# Reading a nanobody interface, edit by edit

The target is a DUF503 domain-containing protein from Bacillota, or possibly one domain of it: MIIGICRIEIFLPNSQSLKEKRRVLKSLIQKLRQKFNISIAEIENQDKWQKTTLAIVCVSSSSRFVNKVIEQILNEIEKFNDGHVINYDIEII

The starting binder is a nanobody (VHH): QVQLQESGGGLVQPGGSLRLSCAASGRVLSILEASWFRQAPGKEREFVAVALKRRGKTFYADSVQGRFTVSRDDAKNTVYLQMNSLKPEDTAVYYCAINVPRPSGGSTEYWGQGTQVTVSA

Structure prediction before any mutation:
């Protein structure tokens, strides 16, 4: 059993309120859940208008597959015009 | 363990220029995100500009777009804000903030004490 854990910090340049941030974030999370078999939630920076930290967890029998999924998720976030990756950390257990 | 010192504030006439500096000292392995905020008397602190390490991207508040330029010198752990075409509305205390990676994952945010910028006719 291989567990992938990814923490992603994202800057949201066009968000001007917590309400706008939550709407943008809900759209991003829904898009990622539809494309990937993952658990995802905001874990830090909930009080910030222009910043979020997402945690993503996936499970597989293959570490290569877990790494591939995380790479694809990062690429999807980079395509998202309203969000820019600041930093990310990956842990494979 | 990380301290920020802003400098370069002062009194300037409308249309003038100032350059703010923010020097980080202590254990600064890298600066993931460097930001400027400002707070005018009786108002909430507002975002001004940010410089991301990743891909070198910068973003600005609409009120300063085209007049202010954020930059960074990672070798000196120093962040700059070049302010041109200053207006009385730019009068505020300007704060520098940086995010530094934690060994345990994620980042820690550090703030300076602020520097006063006054734009007066």
């Amino acid at each position: 059993m291989i567990i992938g854990i990814c923490r992603i910090e994202i800057f949201l340049p066009n968000s001007q309120s917590l309400k706008e941030k939550r709407r943008v974030l809900k759209s991003l999370i829904q898009k990622l859940r539809q494309k990937f078999n993952i658990s995802i939630a905001e874990i830090e920076n909930q009080d910030k208008w222009q910043k979020t930290t997402l945690a993503i967890v996936c499970v597989s029998s293959s570490s290569r597959f877990v790494n591939k999924v995380i790479e694809q998720i990062l690429n999807e976030i980079e395509k998202f015009n309203d969000g820019h990756v600041i930093n990310y950390d990956i842990e494979i257990i | 363990q990380v301290q920020l010192q802003e400098s370069g504030g002062g009194l300037v006439q409308p249309g003038g220029s100032l350059r703010l500096s923010c020097a980080a000292s202590g254990r600064v392995l890298s600066i993931l995100e460097a930001s400027w905020f400002r707070q005018a008397p009786g108002k909430e602190r507002e975002f001004v500009a940010v410089a991301l390490k990743r891909r070198g991207k910068t973003f600005y508040a609409d009120s300063v777009q085209g007049r202010f330029t954020v930059s960074r010198d990672d070798a000196k752990n120093t962040v700059y804000l070049q302010m041109n075409s200053l207006k009385p509305e730019d009068t505020a205390v300007y704060y520098c903030a940086i995010n530094v990676p934690r060994p345990s994952g994620g980042s820690t945010e550090y703030w300076g004490q602020g520097t006063q910028v006054t734009v007066s006719a």

Residues are numbered sequentially along each chain, not by an antibody scheme. The site lies mostly on the target's strands, which display hydrophobic Phe11 and Ile86, polar His84 and Asn87, and charged Arg7, Glu9, Glu44, Lys51, Asp89 and Glu91. Nearby loops and the helical Glu78 extend it. The binder meets this surface with its three variable loops, CDR1 to CDR3, and framework residue Phe47.

All structures and outcomes here are computed, not measured. Each trial edits the best design so far and is compared with it.

## 1. What do Ser104→Arg and Ser107→Met do in CDR3?

The pair is predicted to strengthen binding. Ser107 hydrogen-bonds to target Glu9, whereas methionine packs against both Glu9 and target Ile86. Position 104 has no stable contact before or after. Binder Glu109 also gains a salt bridge to target Lys51, while binder Asn99 loses its hydrogen bond there. The added packing may explain the gain, though neither edit is tested alone. Both are carried forward.

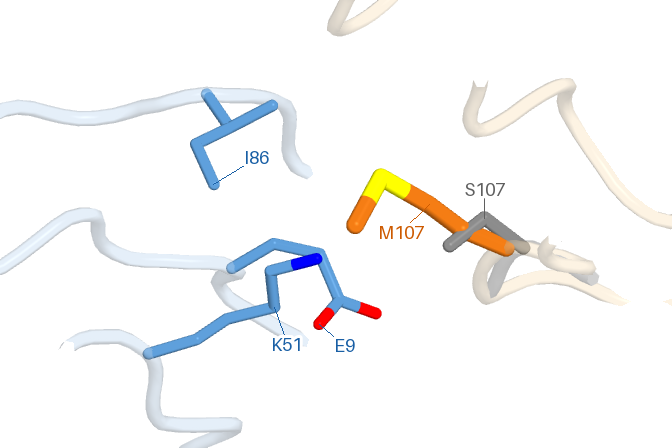
Ser107→Met near target Glu9, Lys51 and Ile86, with the old side chain gray, the new one orange and target residues blue. In every panel, a dashed line is a polar contact in that particular model; the description keeps to bonds found in a majority of the models.

## 2. How does the binder take Phe59→Ile with Met107→Lys?

It is predicted to bind far worse, with no reliable placement on the target. In CDR2, Phe59 rests against target Phe11, Pro13 and His84, a span isoleucine may not cover. Lys107 could pair with target Glu9, but would bring charge beside hydrophobic Ile86. Either edit could be responsible, and both are dropped.

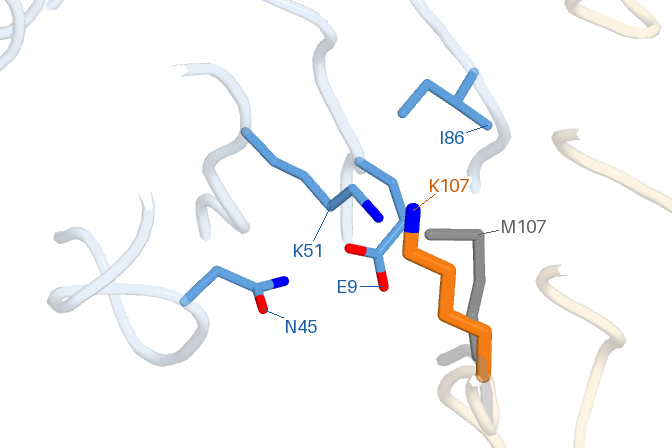
Met107→Lys, laid onto the earlier design's pose, with target Glu9, Lys51 and Ile86.

## 3. What follows from Leu32→Val and Gly105→Gln?

The modelled interface deteriorates sharply, leaving the binding position uncertain. Leu32 in CDR1 packs against target Asn87, which the shorter valine may not reach. Gly105 only grazes target Arg7 and Asp89, but glycine can matter by allowing unusual backbone angles. Neither edit stays.

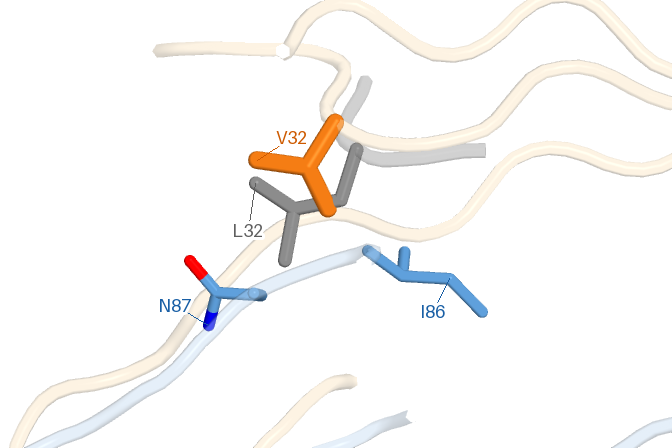
Leu32→Val beside target Ile86 and Asn87.

## 4. What is the effect of Arg55→Glu with Glu109→Gln?

These edits are predicted to be very damaging, and no trustworthy pose emerges. Arg55 in CDR2 forms a salt bridge with target Glu78, so reversing its charge invites repulsion. Neutralizing Glu109 in CDR3 removes the partner of target Lys48 and Lys51. Lost charge pairing is a likely cause, and both edits are discarded.

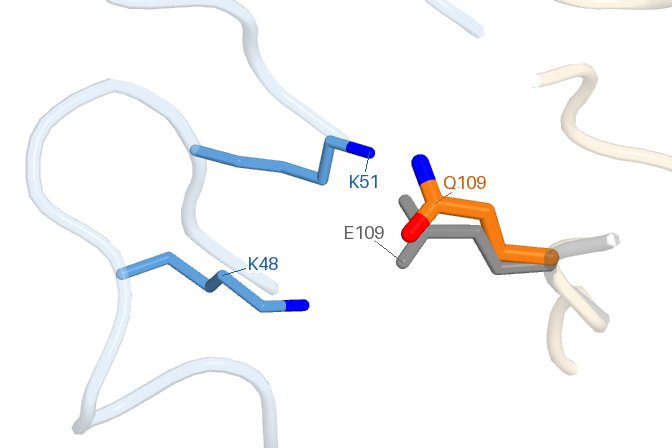
Glu109→Gln, laid onto the earlier design's pose, with target Lys48 and Lys51.

## 5. What happens with Met107→Phe alone?

The edit is predicted to weaken binding greatly, and the binder cannot be placed with confidence. Methionine's flexible chain lies against target Glu9 and Ile86. A rigid ring may not fit there, which suggests that shape matters as well as hydrophobicity. Met107 remains.

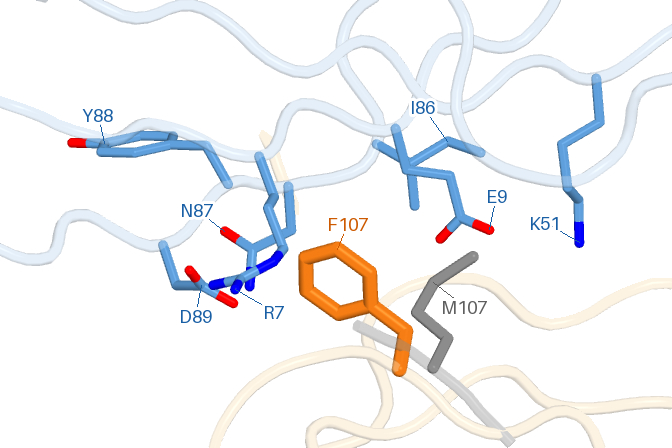
Met107→Phe among target residues including Glu9, Lys51 and Ile86.

## 6. How do Val50→Ile and Gly106→Pro fare?

They are predicted to destabilize the complex severely, with no dependable pose. Val50 in CDR2 touches target Phe11, where an extra carbon might crowd the fit. Gly106 makes a backbone hydrogen bond to target Asp89, and proline both restricts the backbone and lacks an amide hydrogen. Both edits are set aside.

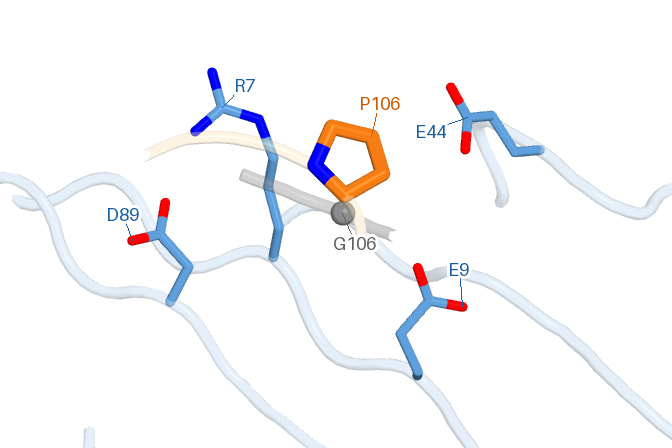
Gly106→Pro with target Arg7, Glu9, Glu44 and Asp89.

## 7. What comes of Arg54→Ser and Arg102→Lys?

The variant is predicted to bind much worse, and its placement is unresolved. Arg54 in CDR2 pairs with target Glu78 and packs on Val85 and Ile86, work that serine is probably too short to do. Arg102 in CDR3 pairs with target Glu44 near the like-charged Arg7, and lysine keeps the charge but changes the geometry. Neither edit is kept.

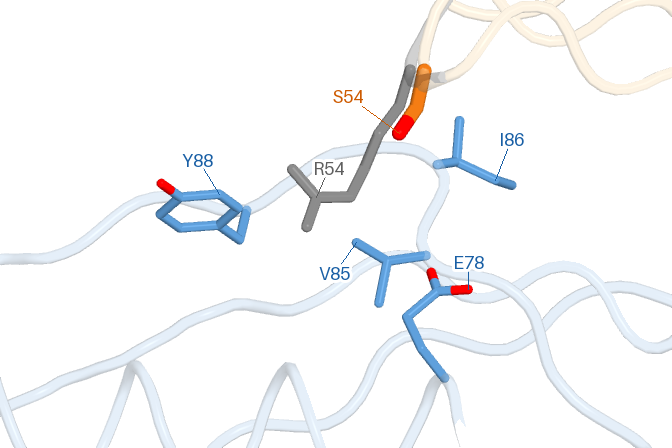
Arg54→Ser with target Glu78, Val85, Ile86 and Tyr88.

## 8. Where do Leu32→Gln and Gly105→Leu lead?

The modelled interface deteriorates badly, giving no credible pose. Glutamine makes the side chain against target Asn87 polar, while leucine adds bulk to the CDR3 glycine. As in trial 3, the two positions change together, so their effects cannot be separated. Both edits are dropped.

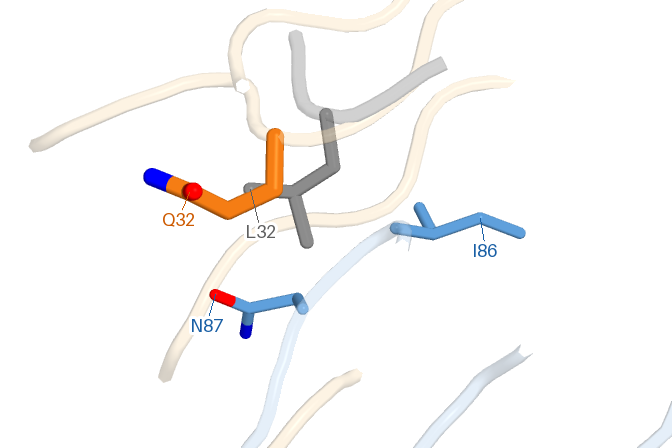
Leu32→Gln beside target Ile86 and Asn87.

## 9. What do Arg55→Tyr and Phe59→Asn do in CDR2?

They are predicted to weaken binding drastically, leaving the pose in doubt. Tyrosine cannot replace the salt bridge to target Glu78, and small, polar asparagine offers little surface to target Phe11, Pro13 and His84. Either loss could account for the result. Neither edit stays.

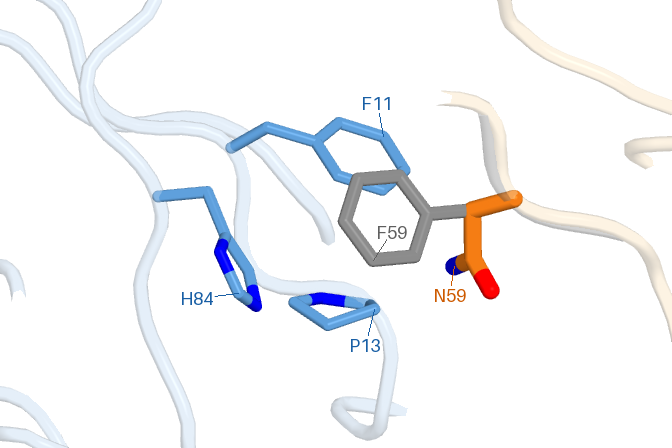
Phe59→Asn, laid onto the earlier design's pose, with target Phe11, Pro13 and His84.

## 10. What if Phe59→Asn comes with Asn99→Leu?

This pair is predicted to be highly damaging, again without a reliable pose. Asn99 in CDR3 only brushes target Lys51, and leucine offers that charge no polar partner. Removal of the ring at binder position 59 is shared with trials 2 and 9, making it a suspect, though it is never isolated. Both edits are discarded.

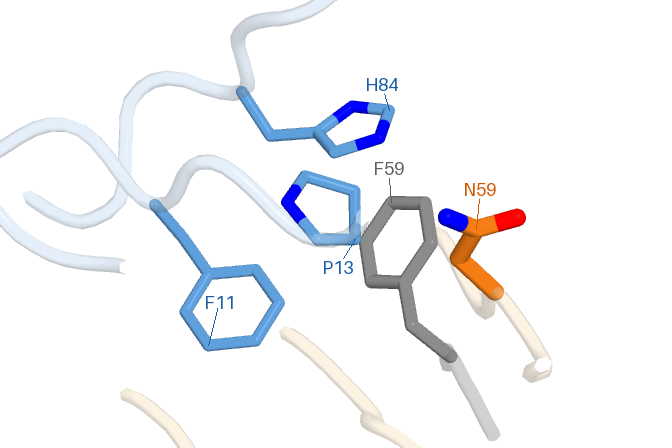
Phe59→Asn with target Phe11, Pro13 and His84.

## 11. How does Leu32→Lys fare by itself?

It is predicted to bind worse. Lysine still packs on target Asn87, presumably through its carbon chain, and binder Met107 now touches Asn87 too. However, binder Arg102 loses its salt bridge to target Glu44, so the cost may be indirect. Leu32 remains.

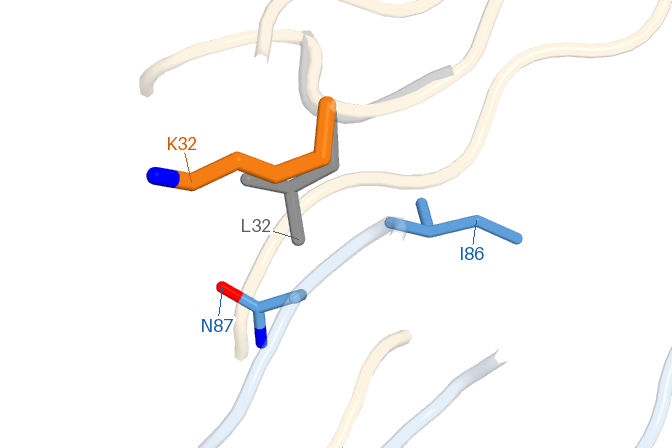
Leu32→Lys beside target Ile86 and Asn87.

## 12. And what about Leu32→Ile?

The edit is predicted to destabilize the complex greatly, and no convincing pose is found. Leucine's single contact, with target Asn87, does not explain so large an effect. Isoleucine, like valine, branches next to the backbone, which might disturb CDR1 more than lysine does. The edit is dropped.

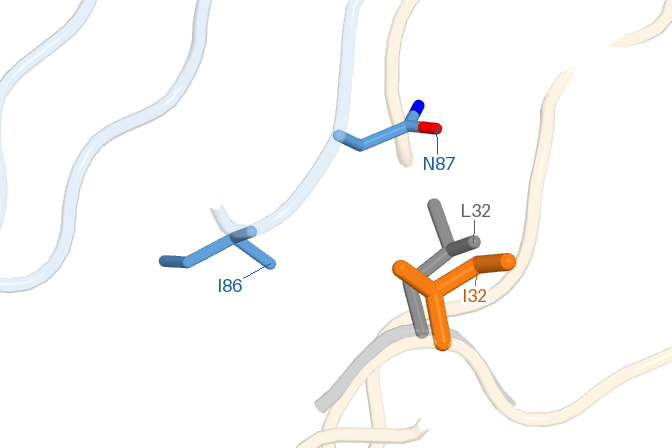
Leu32→Ile beside target Ile86 and Asn87.

## 13. What does Glu33→Met do in CDR1?

The modelled interface improves. Glu33 forms a salt bridge with target Lys51 and packs on Ile86. Methionine gives up the bridge but touches both Ile86 and target Phe11. Binder Leu52 shifts from Ile86 to Phe11, and binder Asn99 regains its hydrogen bond to Lys51, which still pairs with binder Glu109. Covering the hydrophobic patch seems worth more here than another charge partner. Met33 is carried forward.

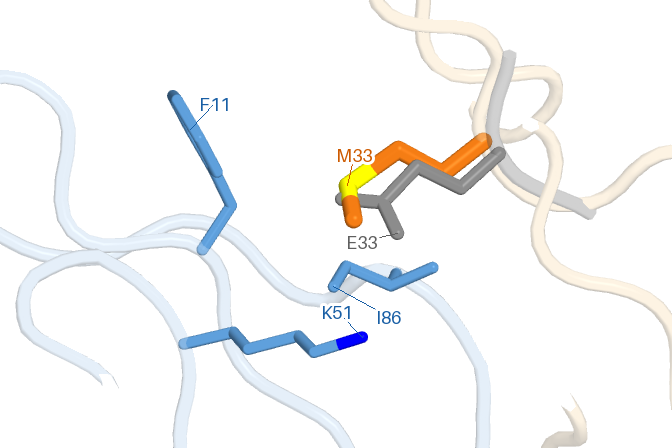
Glu33→Met with target Phe11, Lys51 and Ile86.

## 14. What is the result of Arg54→Leu with Phe59→Tyr?

The pair is predicted to weaken binding. Leu54 keeps the packing on target Val85 and Ile86 but loses the salt bridge to Glu78. Tyr59 packs on and hydrogen-bonds to target His84, yet leaves Phe11 and Pro13. Binder Leu52 also loses Phe11, and binder Lys57 and Gly106 lose hydrogen bonds to target His84 and Asp89. The new bond apparently cannot repay these losses, and neither edit is kept.

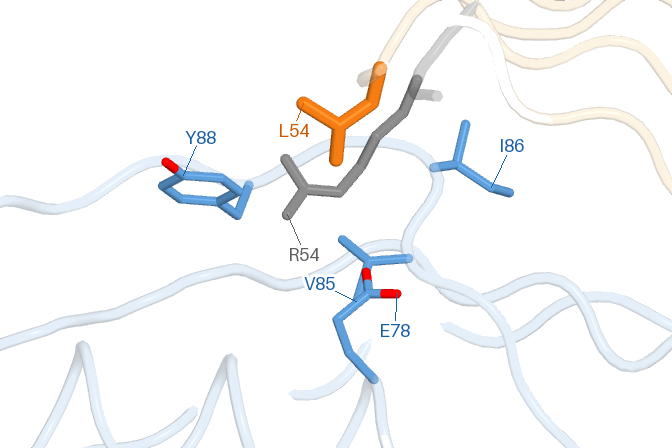
Arg54→Leu with target Glu78, Val85, Ile86 and Tyr88.

## 15. How do Asn99→Asp and Gly106→Leu affect the complex?

They are predicted to be advantageous. Asp99 turns a hydrogen bond with target Lys51 into a salt bridge. Leu106 exchanges glycine's backbone bond to target Asp89 for packing on Arg7. Binder Arg104 now pairs with Asp89 and packs on Arg7 despite their like charges, while binder Arg102 is no longer close to Arg7. CDR3 seems to settle differently, though neither edit can be credited alone. Both are carried forward.

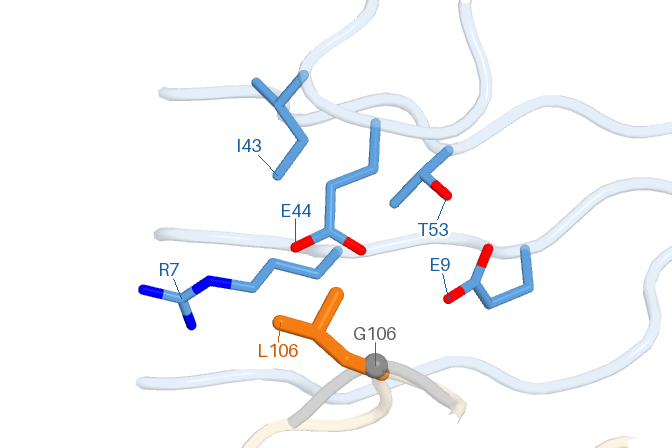
Gly106→Leu among target residues including Arg7, Glu9 and Glu44.

## 16. What happens with Arg54→Gly and Arg104→Thr?

The design is predicted to bind far worse. Gly54 retains none of arginine's contacts with target Glu78 and Val85. Arg104 bridges target Asp89 and Glu91, whereas threonine only skims Arg7 and Asp89. Binder Phe47, Arg55 and Lys57 also lose contacts with target Phe11, Glu78 and His84 respectively, suggesting a wider loosening. Both edits are dropped.

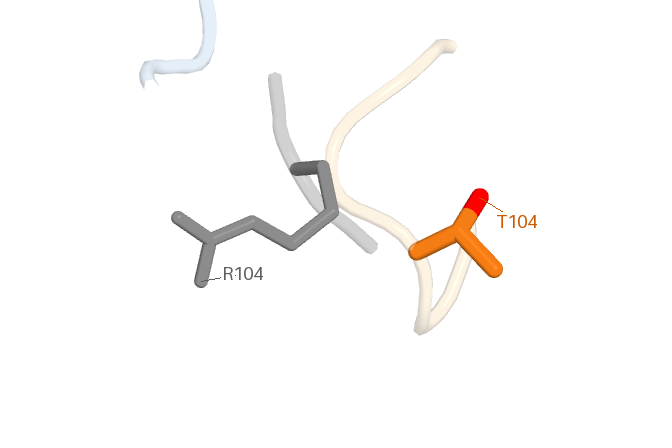
Arg104→Thr, with the old binder laid onto the new pose and no target residue near enough to draw.

## 17. What do Lys57→Ser and Arg104→Asp bring?

The modelled interface deteriorates markedly. In CDR2, Ser57 loses lysine's hydrogen bond and packing with target His84. Asp104 forfeits both salt bridges and is presumably ill suited to target Asp89 and Glu91. Binder Leu106 gains packing on target Glu44, but binder Gly105 loses a backbone bond to target Asn87. Neither edit stays.

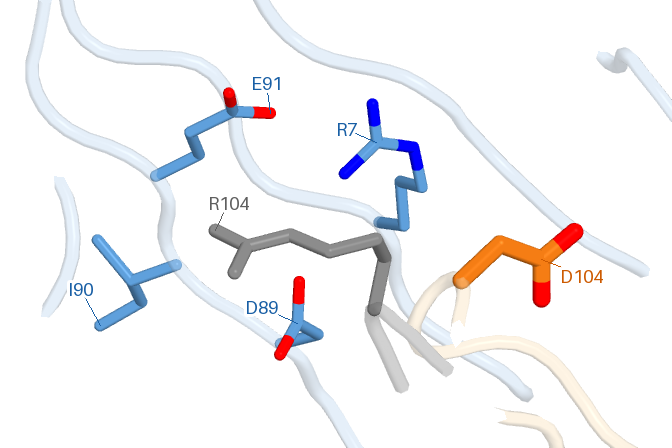
Arg104→Asp with target Arg7, Asp89, Ile90 and Glu91.

## What this target wants

The best design overall comes from trial 15 and carries Glu33→Met, Asn99→Asp, Ser104→Arg, Gly106→Leu and Ser107→Met. It is predicted to bind far better than the starting nanobody, with a confidently modelled interface.

Its sequence is: QVQLQESGGGLVQPGGSLRLSCAASGRVLSILMASWFRQAPGKEREFVAVALKRRGKTFYADSVQGRFTVSRDDAKNTVYLQMNSLKPEDTAVYYCAIDVPRPRGLMTEYWGQGTQVTVSA

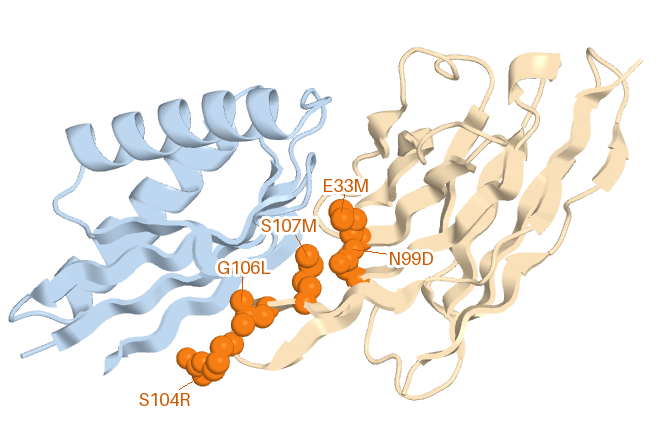
The final complex, with the target pale blue, the binder pale orange and the side chains that differ from the start as orange spheres.

The predictions favor hydrophobic cover for target Phe11 and Ile86, supplied by binder Met33, Phe47, Val50, Leu52, Phe59 and Met107. Binder Leu32 and Leu106 add packing on target Asn87 and Arg7.

Around this patch, they favor matched charges. Binder Arg54 and Arg55 meet target Glu78, Arg102 meets target Glu44, and Arg104 meets target Asp89 and Glu91. Binder Asp99 and Glu109 pair with target Lys51, with Glu109 also reaching Lys48, while binder Lys57 hydrogen-bonds to target His84.

The clearest edits to avoid, each tested alone, are phenylalanine at binder position 107 and isoleucine or lysine at 32. On the weaker evidence of paired edits, the predictions also favor keeping the binder's Phe59, Gly105 and long basic side chains, and avoiding proline at 106.